# Covering a helical face and a strand edge

How can one small protein satisfy an aromatic surface, a fringe of charges and an exposed stretch of backbone all at once? That is the problem posed by a plasmid stabilization system protein from Desulforamulus ruminis, possibly represented here by a single domain.

Target sequence: MDENEKHYRVVISQHANGRMWKHFYFLARVSEKAAEQMLNTMLKDIRSLETLPMRNPFYESSYLPENKYRYLLSAQRYRIVYFIEKAESTVYVEDIEDCRQSY

Starting binder: QKGYVDIKDYIKLYKDFMKKFREFFSERKKKEEKAKDNPEKMREWKEKFYKGLEEFIDKEEKSIDDIAEESEKKKKKKKKKR

Predicted complex (target, then binder):
Amino acid sequence: MDENEKHYRVVISQHANGRMWKHFYFLARVSEKAAEQMLNTMLKDIRSLETLPMRNPFYESSYLPENKYRYLLSAQRYRIVYFIEKAESTVYVEDIEDCRQSY
Amino acid sequence: QKGYVDIKDYIKLYKDFMKKFREFFSERKKKEEKAKDNPEKMREWKEKFYKGLEEFIDKEEKSIDDIAEESEKKKKKKKKKR
Repeated sequence: MDENEKHYRVVISQHANGRMWKHFYFLARVSEKAAEQMLNTMLKDIRSLETLPMRNPFYESSYLPENKYRYLLSAQRYRIVYFIEKAESTVYVEDIEDCRQSY
Repeated sequence: QKGYVDIKDYIKLYKDFMKKFREFFSERKKKEEKAKDNPEKMREWKEKFYKGLEEFIDKEEKSIDDIAEESEKKKKKKKKKR
């Protein structure tokens, strides 16, 4: 039931867009199916931020302000990094990073 | 840099992109089969495949970036003129 829920406008920065296509390229080199699944899952997860975007934890970083950016794990491997501008009812997706860098 | 694209506009392009992507892959697979028994032809196929894939993805990324840039131009028109 999503009636009466506040809906946020969700927008994707050109930087996050570039990072997403870079991830897509990497997967497409090895698996057409994995690349399609990643893109489909990622877009669904980004759109999910239209409702209750404050549900996700804060993104901890040494170079970004505390208590502003949040993240959502997508496709078991990527962090969708975003912040909420309540005055505009808008979610700004600013980065999509690959969690595997910790390997 | 400062441009943004609405997720709804992104999703509108998704189905068309996936169809083009499947067609791209299908065409390349046919050429792979012709090349697999010849090491020199296989090397040429790999080089063309990776370059072609990069170009295909760059084109689609640019299509989304163009939408973001168009949205910025509309915001400028709504603001007062200089």

The binder pairs a short strand with the target's strand and lays two helices across the neighbouring helical face. Nothing here has been measured: every structure and every effect is a prediction. Each candidate carries one or more swaps in the binder and is compared with the best design so far.

## The rim and the helical face

Could changing lysine 46 to arginine weaken the interaction? Unlikely; predicted binding stays similar. Both side chains are positive, and neither keeps steady contact with the target from this spot on the second helix. The starting design stays.

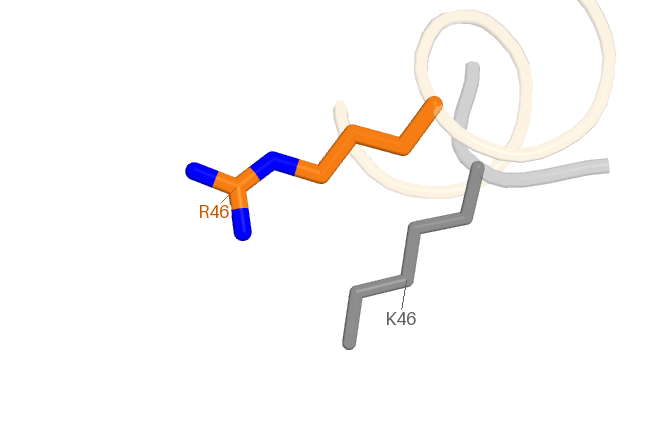
Lysine 46 to arginine, with the old side chain gray and the new one orange; target residues, blue in these close-ups, are too distant to appear. These views use one predicted model apiece and draw its polar contacts as dashes; a bond that most other predictions lack is treated as absent in the text.

Do lysine 2 to serine, arginine 22 to glutamate and alanine 68 to leucine together improve complementarity? No, predicted binding worsens. Arg22 forms a salt bridge with the target's Glu36, whereas Glu22 puts two negative charges side by side. Leu68 also loses alanine's contact with the target's Gln14, which position 2 only grazes either way. Repulsion is a plausible cause, though the swaps are not separated.

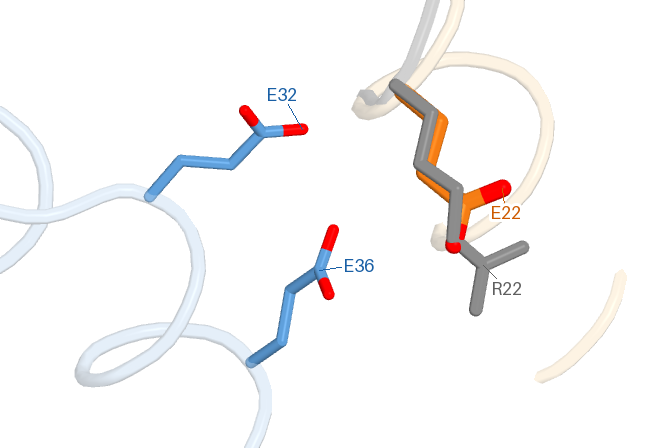
Arginine 22 to glutamate, with the target's Glu32 and Glu36.

How does phenylalanine 21 to tryptophan rate for affinity: positive, negative or null? Null, most likely. Both rings rest against the target's Phe24, Ala28, Glu32 and Glu36. Tryptophan adds a hydrogen bond to Glu36, while the binder's Asp6 loses its salt bridge to the target's Arg9. There seems to be room for a larger ring, but no net reward.

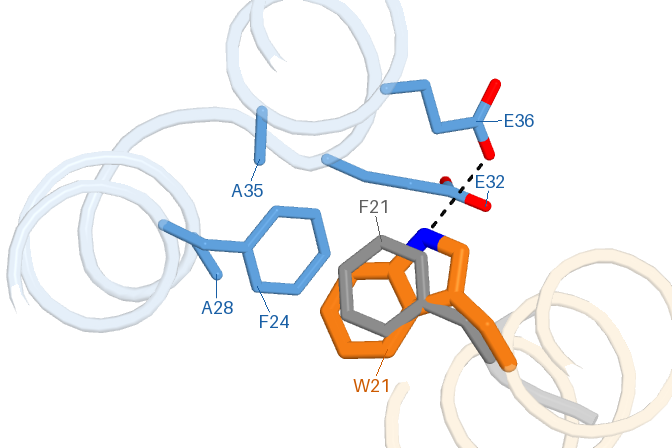
Phenylalanine 21 to tryptophan, with the target's Phe24, Ala28, Glu32, Ala35 and Glu36.

Could alanine 68 to methionine weaken the interaction? Probably not; modelled binding is about the same. The longer side chain keeps the target's Gln14 and reaches Asn17, but the binder's Gly3 loses a hydrogen bond to Gln14. Greasy bulk may offer little beside these polar amides.

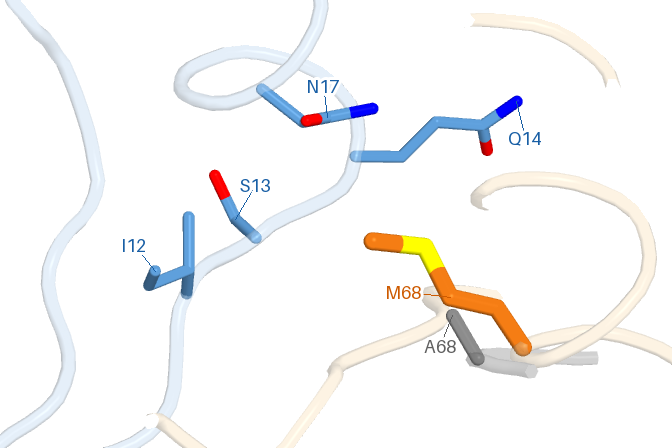
Alanine 68 to methionine, with the target's Ile12, Ser13, Gln14 and Asn17.

Is the fit improved by methionine 18 to histidine, leucine 53 to valine and aspartate 65 to glutamine? No, predicted binding is far worse. His18 gains a hydrogen bond to the target's Glu36 but leaves Phe24. Leu53 spans the target's Tyr25, Ala28 and Arg29, while the shorter valine reaches only Tyr25. Gln65 drops the hydrogen bond to the target's Asn17. Any of these losses could contribute.

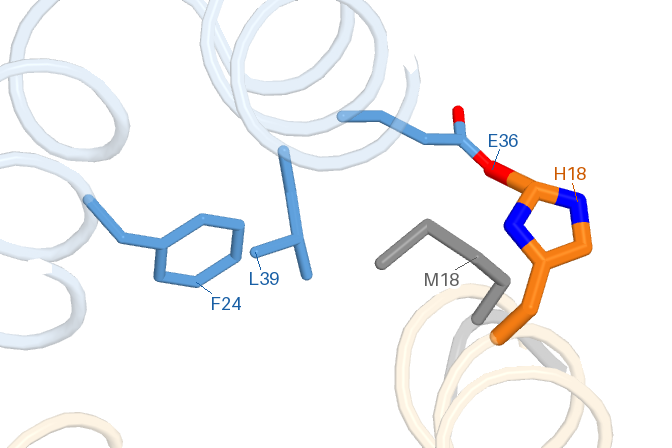
Methionine 18 to histidine, with the target's Phe24, Glu36 and Leu39.

What rating does lysine 2 to leucine earn for affinity? Most likely null. Lysine in this terminal loop only brushes the target's Gln14, and leucine finds no lasting partner. The starting sequence remains the best design so far.

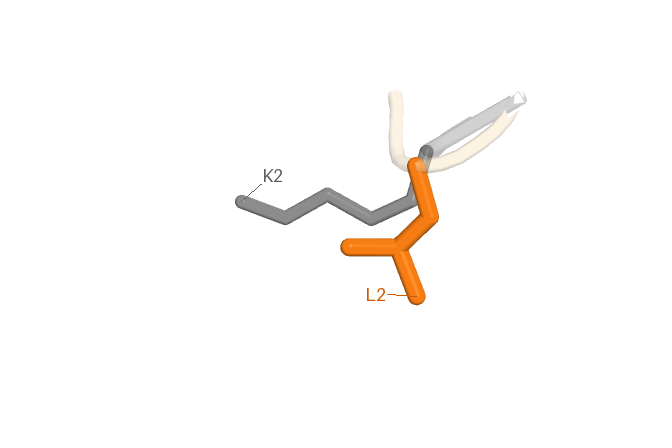
Lysine 2 to leucine, with no target residue near enough to draw.

## Around the target's aromatic residues

Could tyrosine 14 to threonine weaken the interaction? Unlikely; it is predicted to strengthen it. Tyrosine, on the first helix, lies against the target's Leu39, Asn40 and Leu43 and hydrogen bonds to Asn40. Threonine gives up that bond and touches Trp21 and Leu43. Meanwhile the binder's Ile11 reaches the target's Leu43, and its Met18 reaches Leu39, suggesting that a smaller residue lets the helix settle more snugly. This candidate becomes the best design so far.

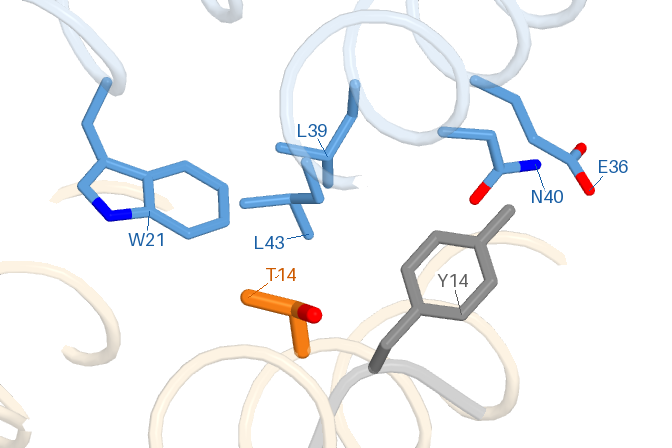
Tyrosine 14 to threonine, with the target's Trp21, Glu36, Leu39, Asn40 and Leu43.

Do leucine 53 to arginine, glutamate 54 to glycine and glutamate 60 to leucine improve complementarity? No, computed binding falls sharply. Arg53 keeps the target's Tyr25 but loses Ala28, Gly54 lets go of Tyr25, and Leu60 still meets Trp21. Thinner packing and a helix loosened by glycine are both possible explanations, with no single swap isolated.

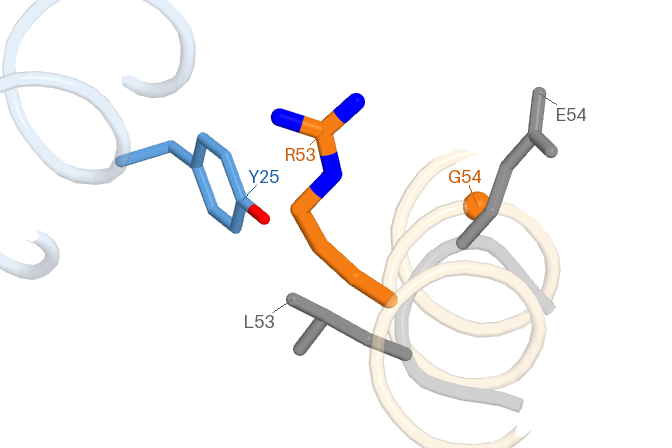
Leucine 53 to arginine and glutamate 54 to glycine beside the target's Tyr25, with the old binder overlaid on the new pose.

Is isoleucine 57 to tryptophan positive, negative or null for affinity? Strongly negative, most likely. Both residues touch the target's Trp21, Phe24 and Tyr25, but with tryptophan the neighbouring binder residue Glu54 loses Tyr25, and more distant contacts shift. Isoleucine probably fills this aromatic cluster already, leaving little space for a double ring.

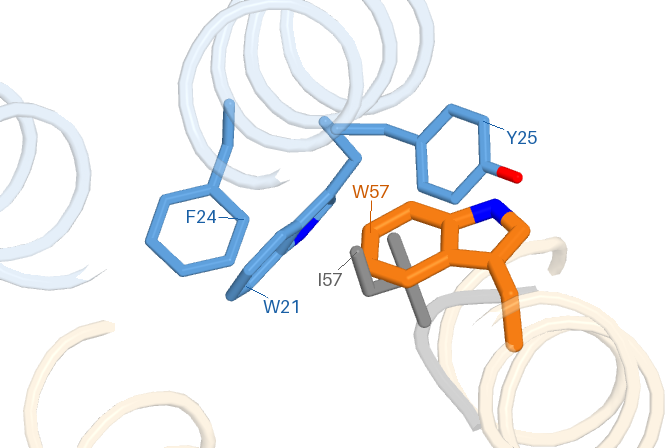
Isoleucine 57 to tryptophan, with the target's Trp21, Phe24 and Tyr25.

Could glutamate 60 to lysine weaken the interaction? Yes, it likely weakens it a great deal. Either side chain lies against the target's Trp21. Elsewhere, the binder's Glu69 loses a hydrogen bond to the target's Gln14, and its Arg28 gains a salt bridge to Glu32. These contacts do not explain so large a drop.

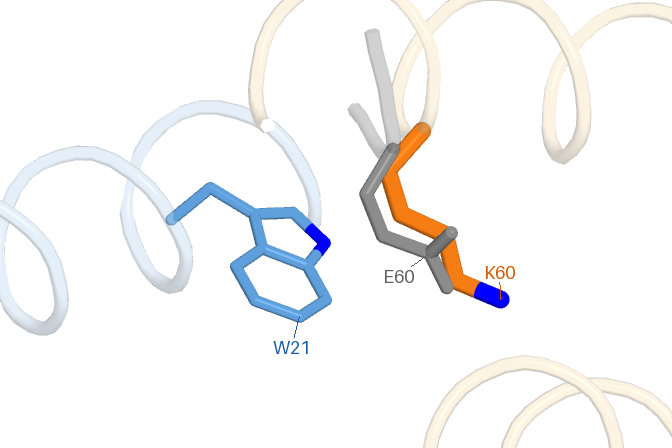
Glutamate 60 to lysine, with the target's Trp21.

Does phenylalanine 21 to tyrosine improve the fit? No, predicted binding is essentially unchanged. The ring keeps the target's Phe24, Ala28 and Glu32, and its hydroxyl bonds to the backbone of Glu32. As with tryptophan, the extra bond brings no clear gain, perhaps because it merely replaces one to water.

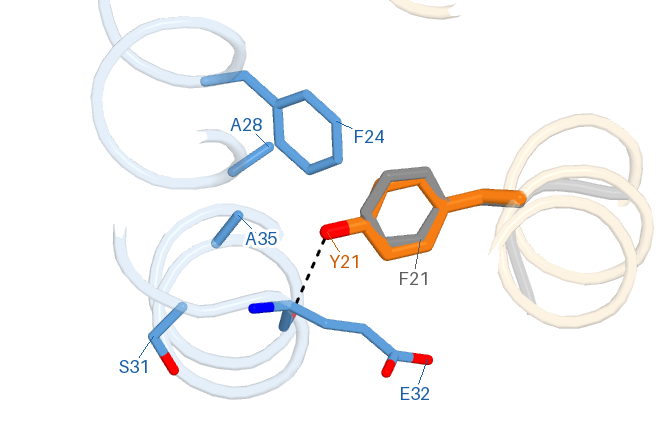
Phenylalanine 21 to tyrosine, with the target's Phe24, Ala28, Ser31, Glu32 and Ala35.

How should we rate leucine 53 to aspartate for affinity? Very negative, most likely. Aspartate hydrogen bonds to the target's Tyr25 but loses Ala28, and the binder's Phe17 parts from the target's Phe24. Valine and arginine missed Ala28 too, and here the swap stands alone. The position appears to need leucine's nonpolar reach. The Thr14 design remains the best so far.

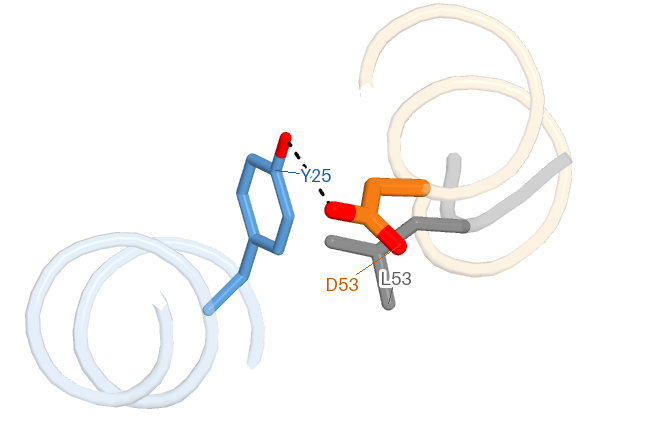
Leucine 53 to aspartate beside the target's Tyr25, with the old binder overlaid on the new pose.

## The strand edge and the adjoining helices

Could glycine 3 to alanine weaken the interaction? Unlikely; it should stay similar. Glycine's backbone hydrogen bonds to the target's Gln14, whereas alanine only skims Ile12, Ser13 and Gln14. Those bonds at the end of the strand seem dispensable.

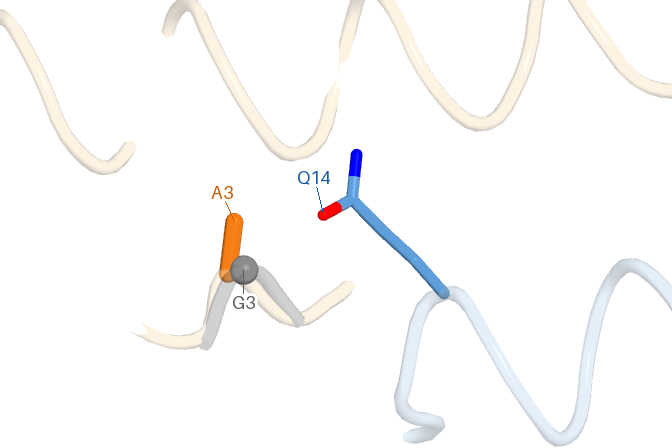
Glycine 3 to alanine, with the target's Gln14.

Do isoleucine 7 to leucine, glutamate 61 to alanine and glutamate 69 to aspartate improve complementarity? No, modelled binding hardly moves. Leu7 preserves the backbone bond to the target's Val10 and the packing against Val10, Ile46 and Arg47. Ala61 loses the target's Gly18 but keeps Trp21 and Asn17, and Asp69 still bonds to Gln14. Most of the original roles remain filled.

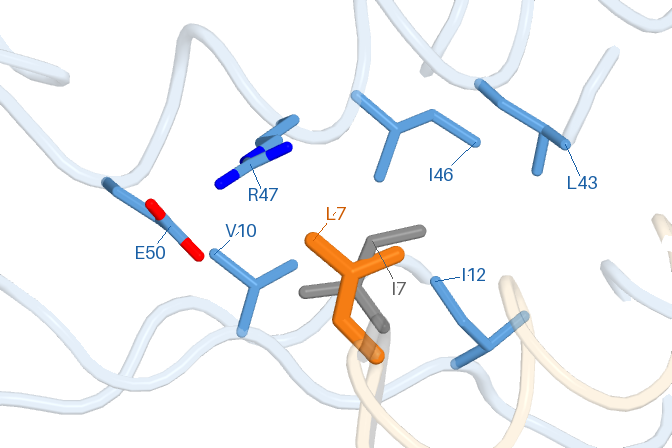
Isoleucine 7 to leucine, with the target's Val10, Ile12, Leu43, Ile46, Arg47 and Glu50.

Where does isoleucine 11 to serine fall for affinity: positive, negative or null? Null, most likely. Isoleucine leans on the target's Leu43 and Arg47, while serine scarcely reaches Leu43. That packing evidently contributes little in the model.

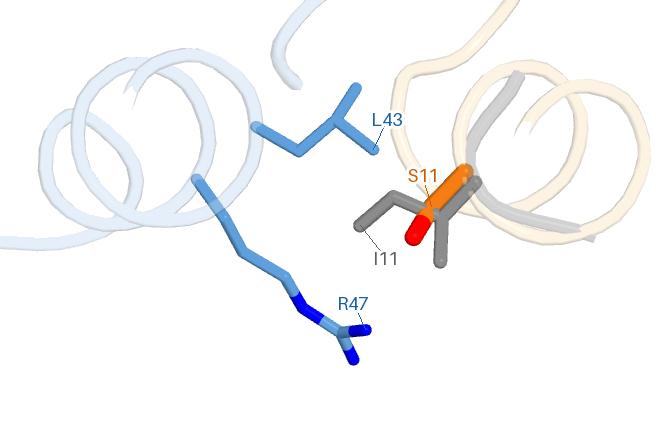
Isoleucine 11 to serine, with the target's Leu43 and Arg47.

Could tyrosine 10 to phenylalanine, phenylalanine 25 to methionine and lysine 46 to arginine weaken the interaction? Unlikely; together they should strengthen it. Phe10 gives up tyrosine's hydrogen bonds to the target's Asn17 and Trp21 and sits among Ile12, Met20 and Leu43. The binder's Val5 and Ile7 now also pack against the target's Ile12, and its Asp6 regains the bridge to Arg9.

Met25 keeps the contact with the target's Glu32, and Arg46, neutral when tried alone, still has no steady partner. A plain ring in a nonpolar pocket is an appealing explanation, but Phe10 is never tested by itself. All three swaps enter the best design so far.

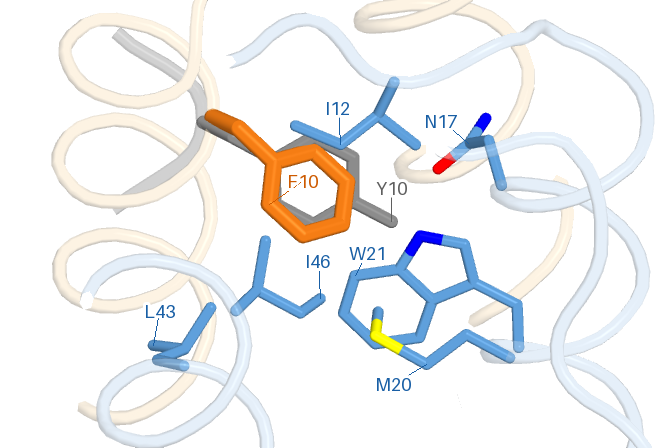
Tyrosine 10 to phenylalanine, with the target's Ile12, Asn17, Met20, Trp21, Leu43 and Ile46.

Does aspartate 65 to asparagine improve complementarity? No, predicted binding is about the same. Both touch the target's Gln14 and hydrogen bond to Asn17, so the charge appears unnecessary. The binder's Gly3 loses its bonds to Gln14, again without evident cost.

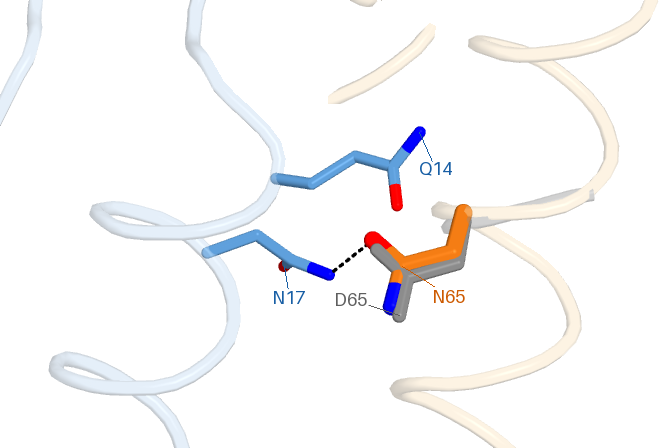
Aspartate 65 to asparagine, with the target's Gln14 and Asn17.

And how does isoleucine 11 to leucine rate for affinity? Most likely null. Leucine keeps the contacts with the target's Leu43 and Arg47, and the result fits a position that also tolerates serine.

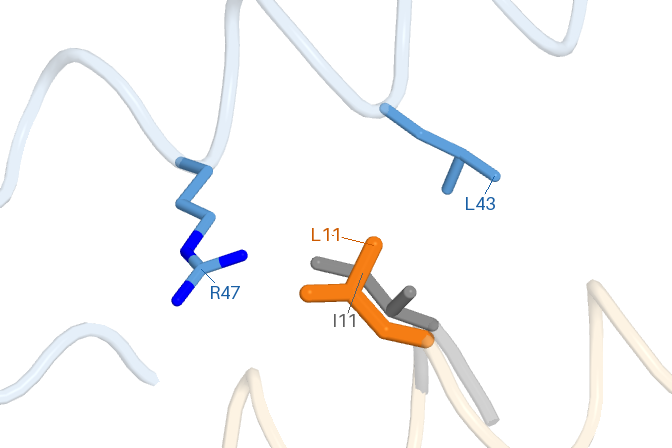
Isoleucine 11 to leucine, with the target's Leu43 and Arg47.

Could phenylalanine 10 to tyrosine, arginine 22 to valine and glutamate 60 to leucine weaken the interaction? Yes, they likely do. Tyr10 recovers its hydrogen bonds but leaves the target's Met20, and the binder's Val5 and Ile7 lose their packing on Ile12. Val22 cannot form the salt bridge to the target's Glu36, while Leu60 stays on Trp21. The result is consistent with roles for Phe10 and Arg22 without isolating either.

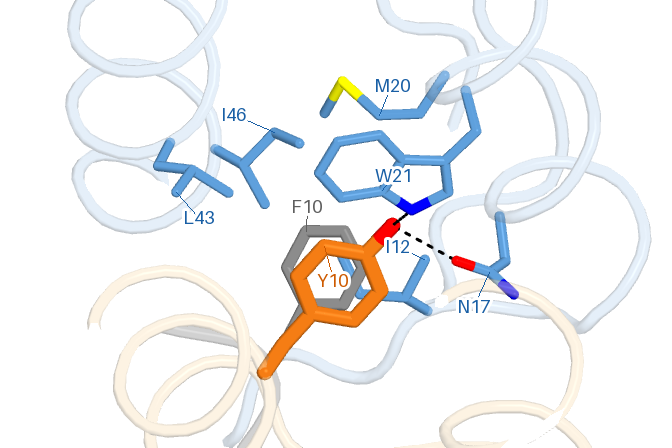
Phenylalanine 10 to tyrosine, with the target's Ile12, Asn17, Met20, Trp21, Leu43 and Ile46.

## What the target asks of a binder

The best design overall carries Phe10, Thr14, Met25 and Arg46. Its interface is modelled with confidence, and its predicted binding is far better than at the start.

Final binder: QKGYVDIKDFIKLTKDFMKKFREFMSERKKKEEKAKDNPEKMREWREKFYKGLEEFIDKEEKSIDDIAEESEKKKKKKKKKR

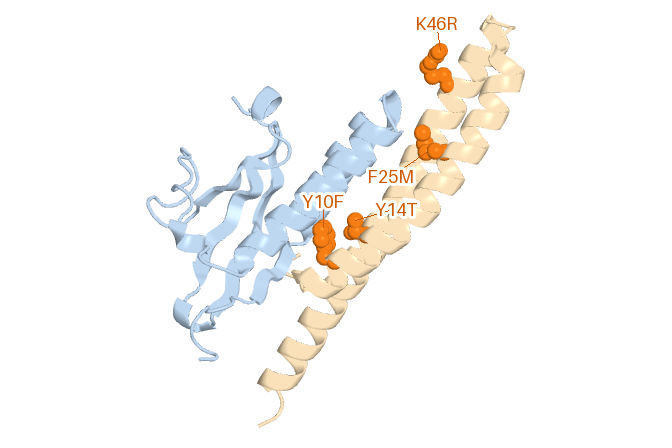
The final complex, with the target pale blue, the binder pale orange and the changed side chains as orange spheres.

The predictions favor a binder whose Val5 and Ile7 pair by backbone with the target's Ile12 and Val10, with Tyr4 packed alongside. On the first helix, they favor small threonine over tyrosine at 14, an aromatic ring at 21 and, more tentatively, phenylalanine at 10 and arginine at 22 opposite the target's Glu36. On the second, they favor medium-sized nonpolar side chains, Leu53 and Ile57, against the target's patch of Trp21, Phe24, Tyr25 and Ala28, with glutamate kept at 60.

Binder positions 2, 3, 11 and 46 tolerate the swaps tried. The changes to avoid are a short, charged residue at 53, a bulky ring at 57, lysine at 60 and probably an acid at 22. Across these candidates, the predictions tend to reward well-fitted packing more than an extra hydrogen bond.